Nanobody design review: the Thermofilum DUF3194 domain-containing protein

Target, the DUF3194 domain-containing protein from Thermofilum: MLADLTEKKAEAVLNEAERLVREIVELLESRLGVDSKLEIVAKVEVDLDWPYTLTVETEASSRSYPRRDLEETINKVVDEALERASQRLKAQGLEVLP

Starting nanobody, numbered sequentially along the chain: QVQLQESGGGLVQAGGSLRLSCTVSGRTDDDDTSGWFRQAAGKGREFVAAMRWGVEFTYHTDSVKGRFTISKDSAKNTMYLQMNSLKPEDTAVYYCAHKLGGNLGPSESSFDNWGQGTQVTVSS

Here is the predicted structure of the unmutated complex.
Amino acid sequence: MLADLTEKKAEAVLNEAERLVREIVELLESRLGVDSKLEIVAKVEVDLDWPYTLTVETEASSRSYPRRDLEETINKVVDEALERASQRLKAQGLEVLP
Amino acid sequence: QVQLQESGGGLVQAGGSLRLSCTVSGRTDDDDTSGWFRQAAGKGREFVAAMRWGVEFTYHTDSVKGRFTISKDSAKNTMYLQMNSLKPEDTAVYYCAHKLGGNLGPSESSFDNWGQGTQVTVSS
Repeated sequence: MLADLTEKKAEAVLNEAERLVREIVELLESRLGVDSKLEIVAKVEVDLDWPYTLTVETEASSRSYPRRDLEETINKVVDEALERASQRLKAQGLEVLP
Repeated sequence: QVQLQESGGGLVQAGGSLRLSCTVSGRTDDDDTSGWFRQAAGKGREFVAAMRWGVEFTYHTDSVKGRFTISKDSAKNTMYLQMNSLKPEDTAVYYCAHKLGGNLGPSESSFDNWGQGTQVTVSS
């Protein structure tokens, strides 16, 4: 019984972490537009040791945007995506730590 | 049909490194997952690490944190496990495993296809 609940928690976290990486890419593409010179790298890693830790790495490069503006957009996108993921996990009964 | 073949196992002294490879032939979907499990003598098969092929997403068990890195070369349909700072307790048969789409998670029952296994032995 308890092992089944633990597996469900891991599945919930992993599903949201994968969704997070996809959402970061999608939001960046939407905010920065279609540009053949836009390169996005977003990676998410999960450590399956309770409490589960998510590590997010996000970089992008573009010849169309100043570096400062690009970094600002990346930070906003990551924060928005993390907040959405946090709310969805809380709705499933999981406690989210900063 | 997906077919898996491991390589790279062997004997190494504690503190050493090995890199395992797994070629996953017949992949047709970017919504698929491959991973590594290991089985020490007299024990059940335990989860080590897994990755998605279509996105940069990985997960691992705590006991390998910072020591093992899972990676891929999608052009070669090959998954790797870089094992550093090896300890005697890492001694096991290492299996690669694969599943089409579906649930993410560390349960071996969710993986559909398995390799034959490769022995890793870490001497003290």

All structures and binding effects described here came from computational prediction, and none was measured.

Step 1. Introduced into the starting design, the first parent, D31P+E56P+G105I+P106Q produced a large loss in predicted binding. No reliable complex emerged. In the parent, binder E56 in CDR2 lay against target K43 and made a backbone hydrogen bond with V44 on a target strand. Proline restricts the backbone and lacks an amide hydrogen, so it may have disturbed this pairing, although the other three mutations could also have contributed.

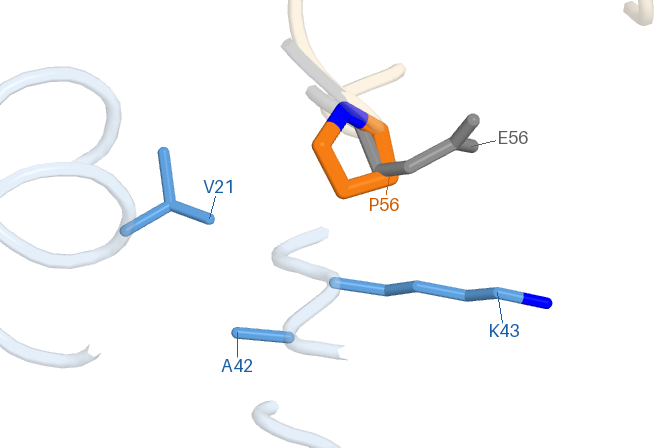
E56P overlaid on the parent's pose near target V21, A42 and K43, with the old side chain gray, the new one orange and target residues blue. Throughout, dashed lines are the polar contacts of just the one model drawn; only those that persist from model to model count as bonds in the text.

Step 2. With F57N+N103K in place, the binder was predicted to hold the target far more loosely. Binder F57 had bridged target helix residues L14, A17 and E18 and strand residues V44 and V46, while binder N103 only grazed target E11. The variant could not be placed with confidence, plausibly because a small, polar asparagine covered that largely hydrophobic patch poorly.

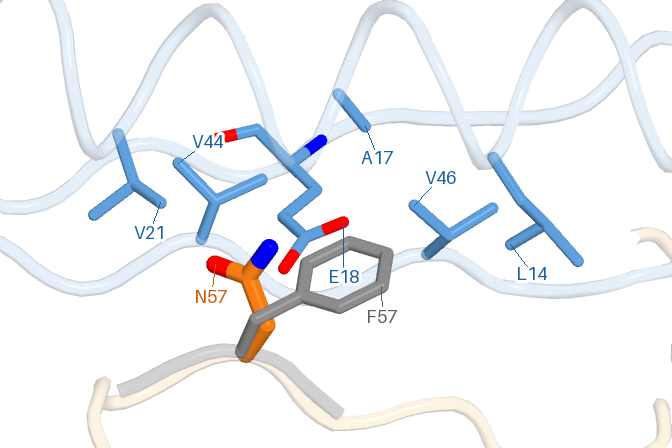
F57N overlaid on the parent's pose, with target L14, A17, E18, V21, V44 and V46.

Step 3. The F57E+Y59N variant's predicted binding fell far short of the parent's. Both binder rings had rested on target L14 and V46, and without them no convincing complex formed. Losing this nonpolar cover and bringing a carboxylate near target E18 were both likely costs, though their shares could not be separated.

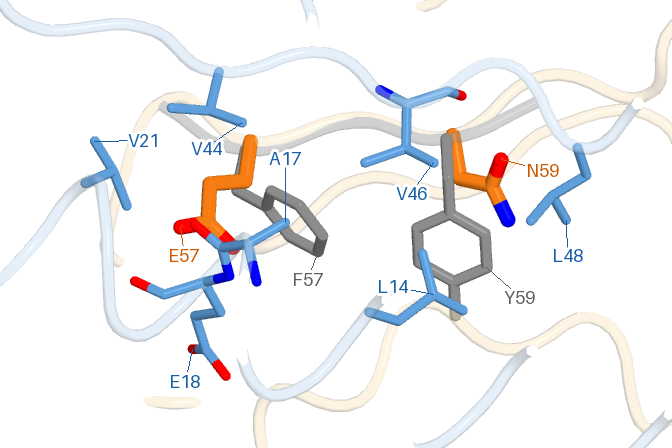
F57E+Y59N overlaid on the parent's pose, with target residues including L14, E18, V46 and L48.

Step 4. For predicted binding, F57Y was strongly detrimental. One added hydroxyl left the binder without a dependable binding mode. The space between the target's helix and strand probably offered too little room for the longer side chain, or no partner for a buried polar group.

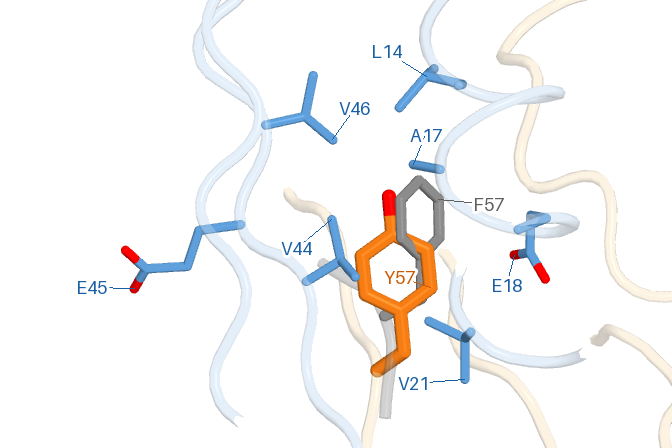
F57Y among target L14, A17, E18, V21, V44, E45 and V46.

Step 5. Added to the parent, T28I+T33G+F57L+N103P produced essentially no net change in predicted binding, and the starting design stayed. Binder L57 retained target A17, E18 and V44 but did not reach L14 or V46, and the other three new residues made no lasting contact. Binder P106 picked up target A10, while binder L104 left target L14 and E18. Gains and losses may have offset each other.

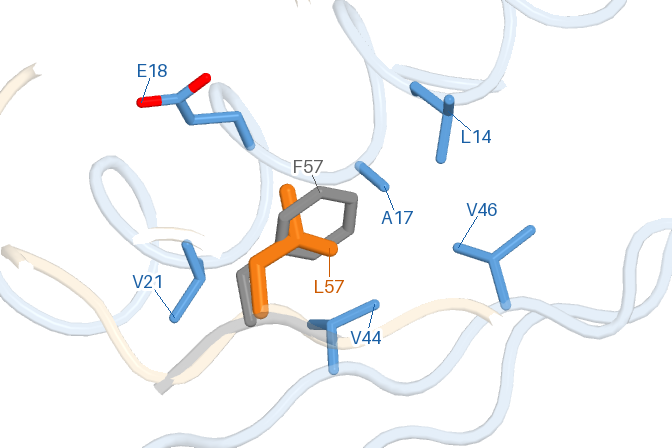
F57L beside target L14, A17, E18, V21, V44 and V46.

Step 6. Once it carried F57Y+N103H, the binder was expected to bind much more weakly. As with F57Y alone, its position on the target was uncertain. Histidine at binder position 103, where asparagine had merely brushed target E11, did not rescue the tyrosine, which remained the simplest explanation.

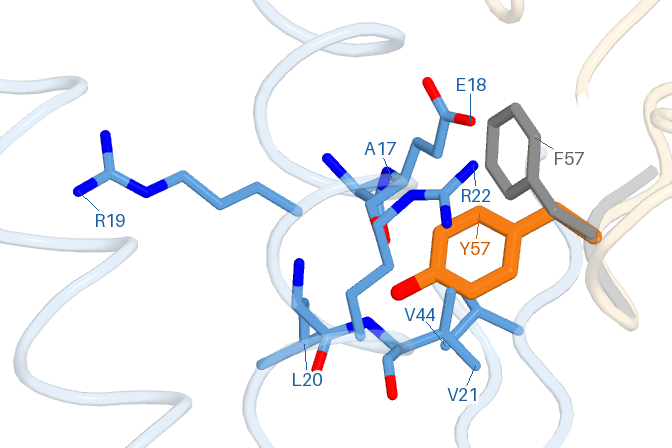
F57Y overlaid on the parent's pose, with target A17 through R22 and V44.

Step 7. The F57L variant outperformed the parent in predicted binding and became the new parent. Leucine kept target A17, E18 and V44 and gave up L14 and V46, while binder R52 stopped packing against E18 but kept their salt bridge. Lost contacts hardly explained a gain, but a smaller hydrophobe may have sat more comfortably between helix and strand. The three extra mutations in step 5 had apparently cancelled this benefit.

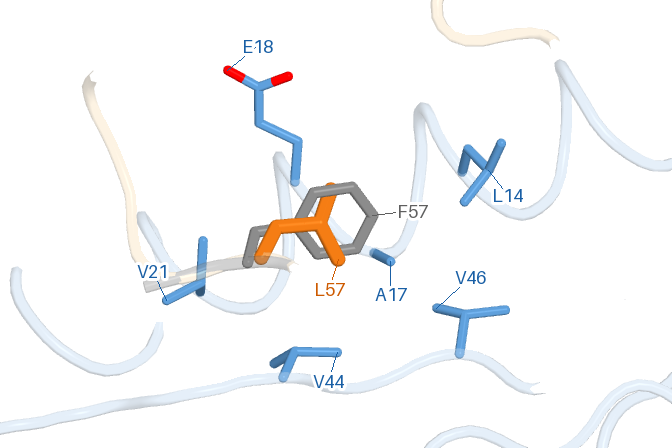
F57L with target L14, A17, E18, V21, V44 and V46 around it.

Step 8. In terms of modelled binding, R52V+V55L+N103T+S107H was highly detrimental. Binder V52 lost the salt bridge that arginine had made with target E18, while L55 touched the same target residues as valine, E18, V21 and R22. Binder T103 and H107 settled against target E11 and E7, respectively, and binder D31 gained a salt bridge with target R22. These additions did not compensate, and the missing E18 charge pair was a plausible, though unisolated, cause.

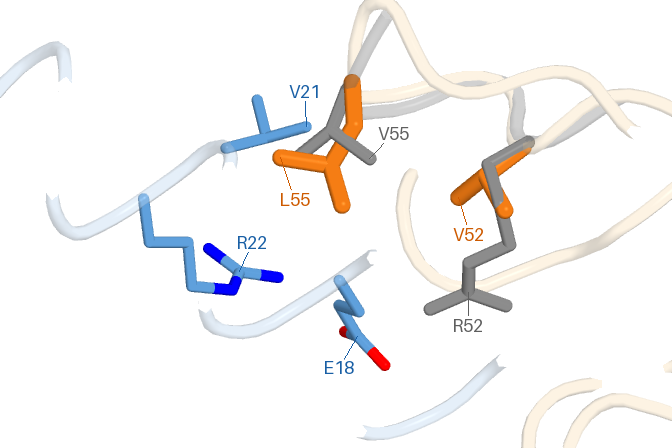
R52V+V55L facing target E18, V21 and R22.

Step 9. Introduced into the parent, E56G+K99G produced a gain in predicted binding, and both mutations were carried forward. Binder G56 kept the backbone hydrogen bond with target V44 but no longer packed against K43. Binder position 99 had no persistent contact before or after. Glycine might have eased the strand pairing or let CDR3 relax, but the contacts did not show which mutation mattered.

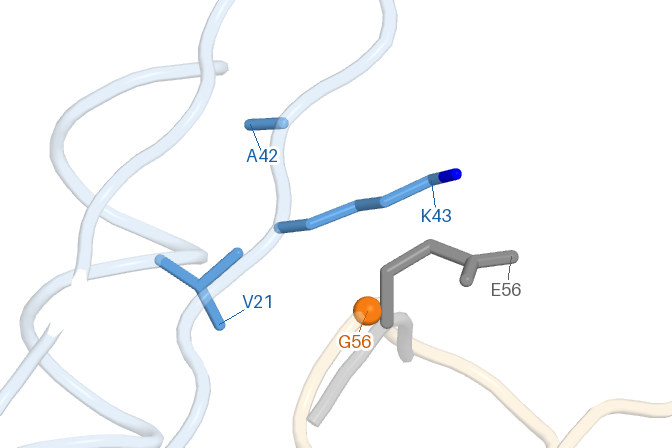
E56G near target V21, A42 and K43.

Step 10. After G56S+L57A+L104E+P106L, the binder was computed to bind far more loosely. No trustworthy pose was found. Alanine removed most of the side chain that had met target A17, E18 and V44, and glutamate put a charge where binder L104 had leaned on target L14. Either could have undermined the hydrophobic packing, as could replacing binder P106 beside target L48.

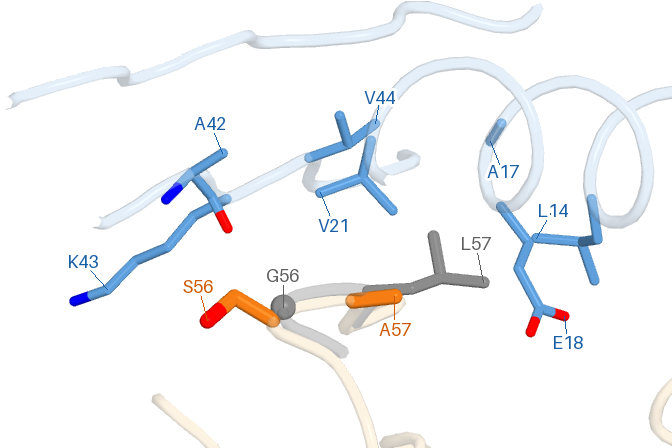
G56S+L57A overlaid on the parent's pose, with target residues including A17, E18, K43 and V44.

Step 11. The L57I+T58R+G101S+N103T variant greatly underperformed the parent in predicted binding. It yielded no credible complex. Binder T58 had made backbone hydrogen bonds with target V44 and V46, whereas G101 and N103 had no stable contact. Losing a strand-favoring threonine while reshaping neighboring L57 may have unsettled the paired strands.

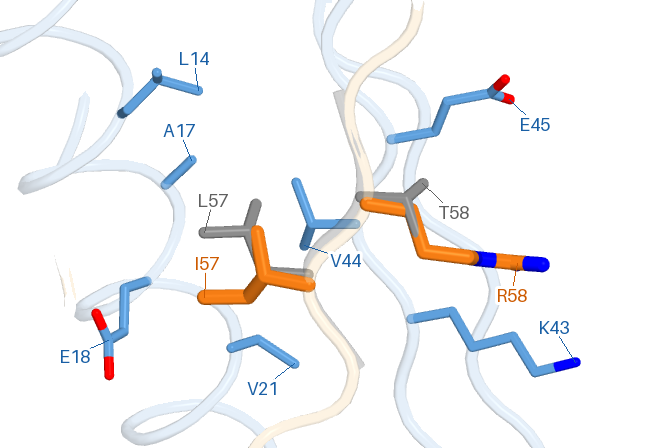
L57I+T58R overlaid on the parent's pose, with target residues including A17, E18, K43, V44 and E45.

Step 12. As far as predicted binding went, R52E was severely detrimental. Binder R52 had formed a salt bridge with target E18, and with its charge reversed the binder could not be confidently positioned. Attraction had presumably become repulsion. This single mutation supported the reading of step 8, in which a neutral residue removed the same bridge.

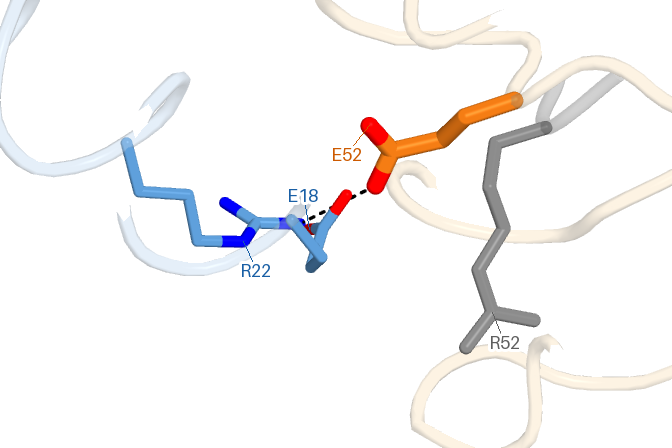
R52E beside target E18 and R22.

Step 13. Placed in the parent, L57M produced a large loss in computed binding. Methionine kept target A17, E18 and V44 and also reached L14, but binder V55 lost its contact with target R22. The longer, more flexible side chain may have shifted CDR2 on the helix, although such modest contact changes did not account for the size of the loss.

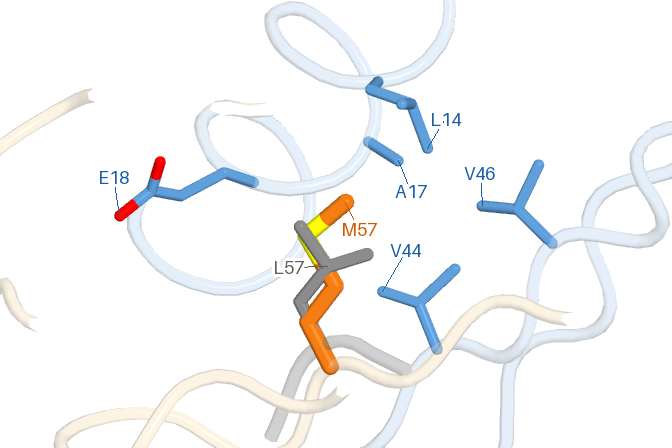
L57M among target L14, A17, E18, V44 and V46.

Step 14. With D31E+V55L+Y59F+G105A, the binder was predicted to bind much less tightly. Binder E31 kept the parent's salt bridge with target R22 and escaped the like charge of E18. Binder L55 retained valine's partners, F59 still covered target L14, V46 and L48, and A105 gained packing against target E11. Nothing in these contacts explained the loss. V55L had also appeared in step 8, but neither step isolated it.

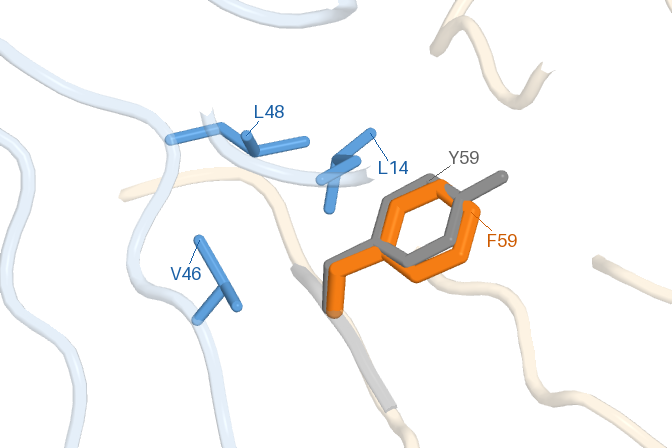
Y59F against target L14, V46 and L48.

Step 15. The T28I+L100S+N103R+S110Y variant's predicted binding surpassed the parent's, and all four mutations were kept. Two CDR3 positions that had lacked lasting contact now engaged target E11: R103 through a salt bridge, and Y110 through a hydrogen bond and packing. Binder I28 and S100 made no consistent contact, and binder D31 was no longer close to the like charge of target E18. Supplying E11 with complementary partners was the likeliest benefit, but no single mutation could be credited.

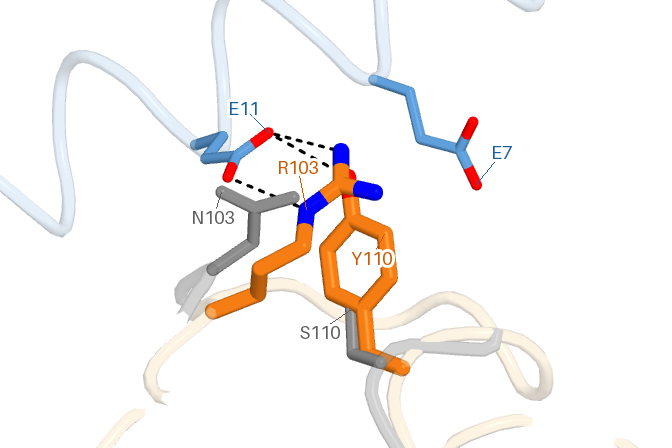
N103R+S110Y with target E7 and E11.

Step 16. For expected binding, V55T+L104F+G105L+S107N was very harmful. The variant had no well-defined pose. In the parent, binder V55 lay on target V21 and R22, L104 lay on target L14 and E18, and G105 skimmed L14. Threonine brought a hydroxyl to a packing contact, and two bulkier CDR3 residues may have crowded the helix.

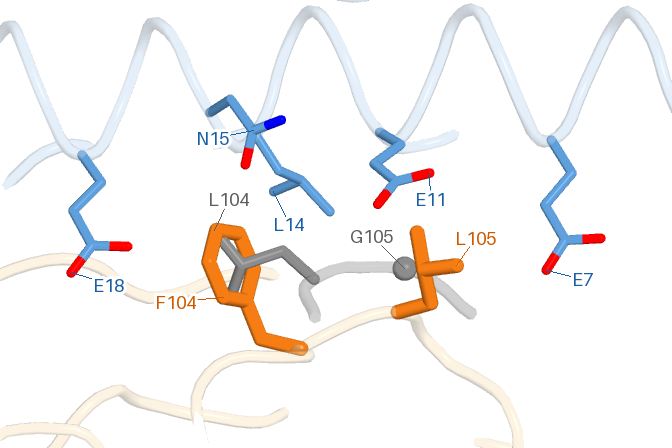
L104F+G105L near target E7, E11, L14, N15 and E18.

Step 17. Introduced alone into the parent, L57I produced a loss in predicted binding, though a smaller one than L57M had caused. Isoleucine kept leucine's partners and added target L14. Meanwhile binder V55 lost target R22, and binder D31 again approached target E18. Branching nearer the backbone may have nudged CDR2 out of its preferred seat. Phenylalanine, methionine and isoleucine all reached L14 from this position, and all fared worse than leucine.

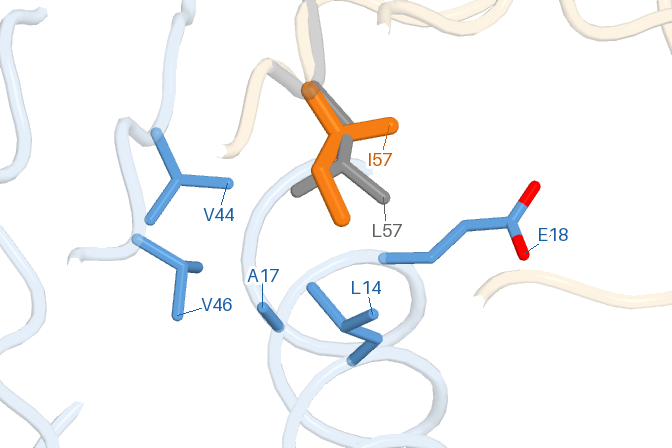
L57I among target L14, A17, E18, V44 and V46.

Step 18. The Y59L+L104Y variant trailed the parent by a wide margin in modelled binding. No reliable complex was obtained. Binder Y59 had spanned target L14, V46 and L48, and binder L104 had also met L14, along with E18. Exchanging the two residue types may have left a gap at position 59 and too much bulk at 104.

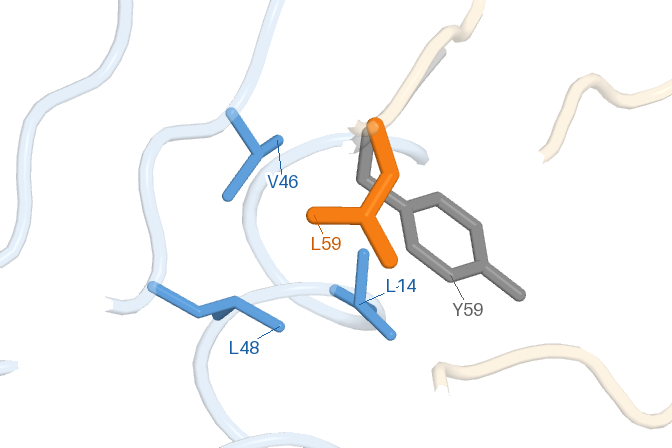
Y59L beside target L14, V46 and L48.

The best design was that of step 15, which carried T28I+E56G+F57L+K99G+L100S+N103R+S110Y and was predicted to bind far better than the starting nanobody.

Final sequence: QVQLQESGGGLVQAGGSLRLSCTVSGRIDDDDTSGWFRQAAGKGREFVAAMRWGVGLTYHTDSVKGRFTISKDSAKNTMYLQMNSLKPEDTAVYYCAHGSGGRLGPSESYFDNWGQGTQVTVSS

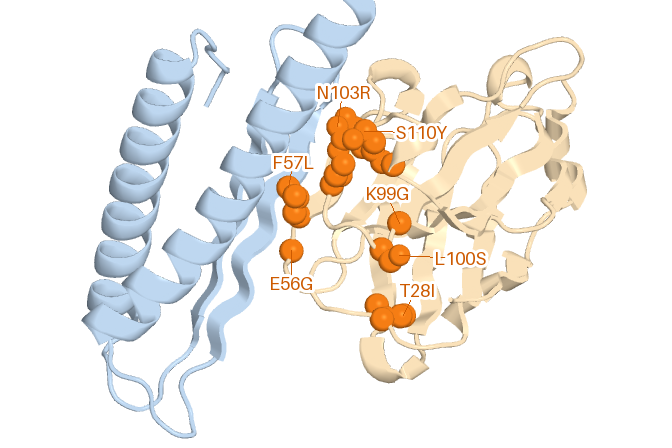
The whole final complex, with the target pale blue, the binder pale orange and side chains that differ from the start as orange spheres.

The predictions favored a binder that paired its backbone with the target's strand, using G56, T58 and H60 to hydrogen-bond with target V44, V46 and the adjoining loop residue L48. Beside that pairing, they preferred leucine at binder position 57, where shape seemed to matter more than extra contact. The best design also kept Y59 over target L14, V46 and L48, V55 on target V21 and R22, L104 on target L14 and E18, and F47 and P106 against target L48, although none of these binder residues was varied alone.

Around this hydrophobic center, the predictions favored positive or hydrogen-bonding partners for the target's acidic residues: binder R52 for E18, and binder R103 with Y110 for E11, a pair that arrived with two other mutations. Framework residues H60 and K65, never mutated, served target E45 and D47 in the same way.

The clearest things to avoid were a negative charge at binder position 52 and tyrosine, methionine or, less severely, isoleucine at 57. Small or polar residues at 57, proline at 56, arginine at 58 and replacements at 55, 59 and 104 accompanied large predicted losses too, but only in combination with other mutations, so their individual costs remained uncertain.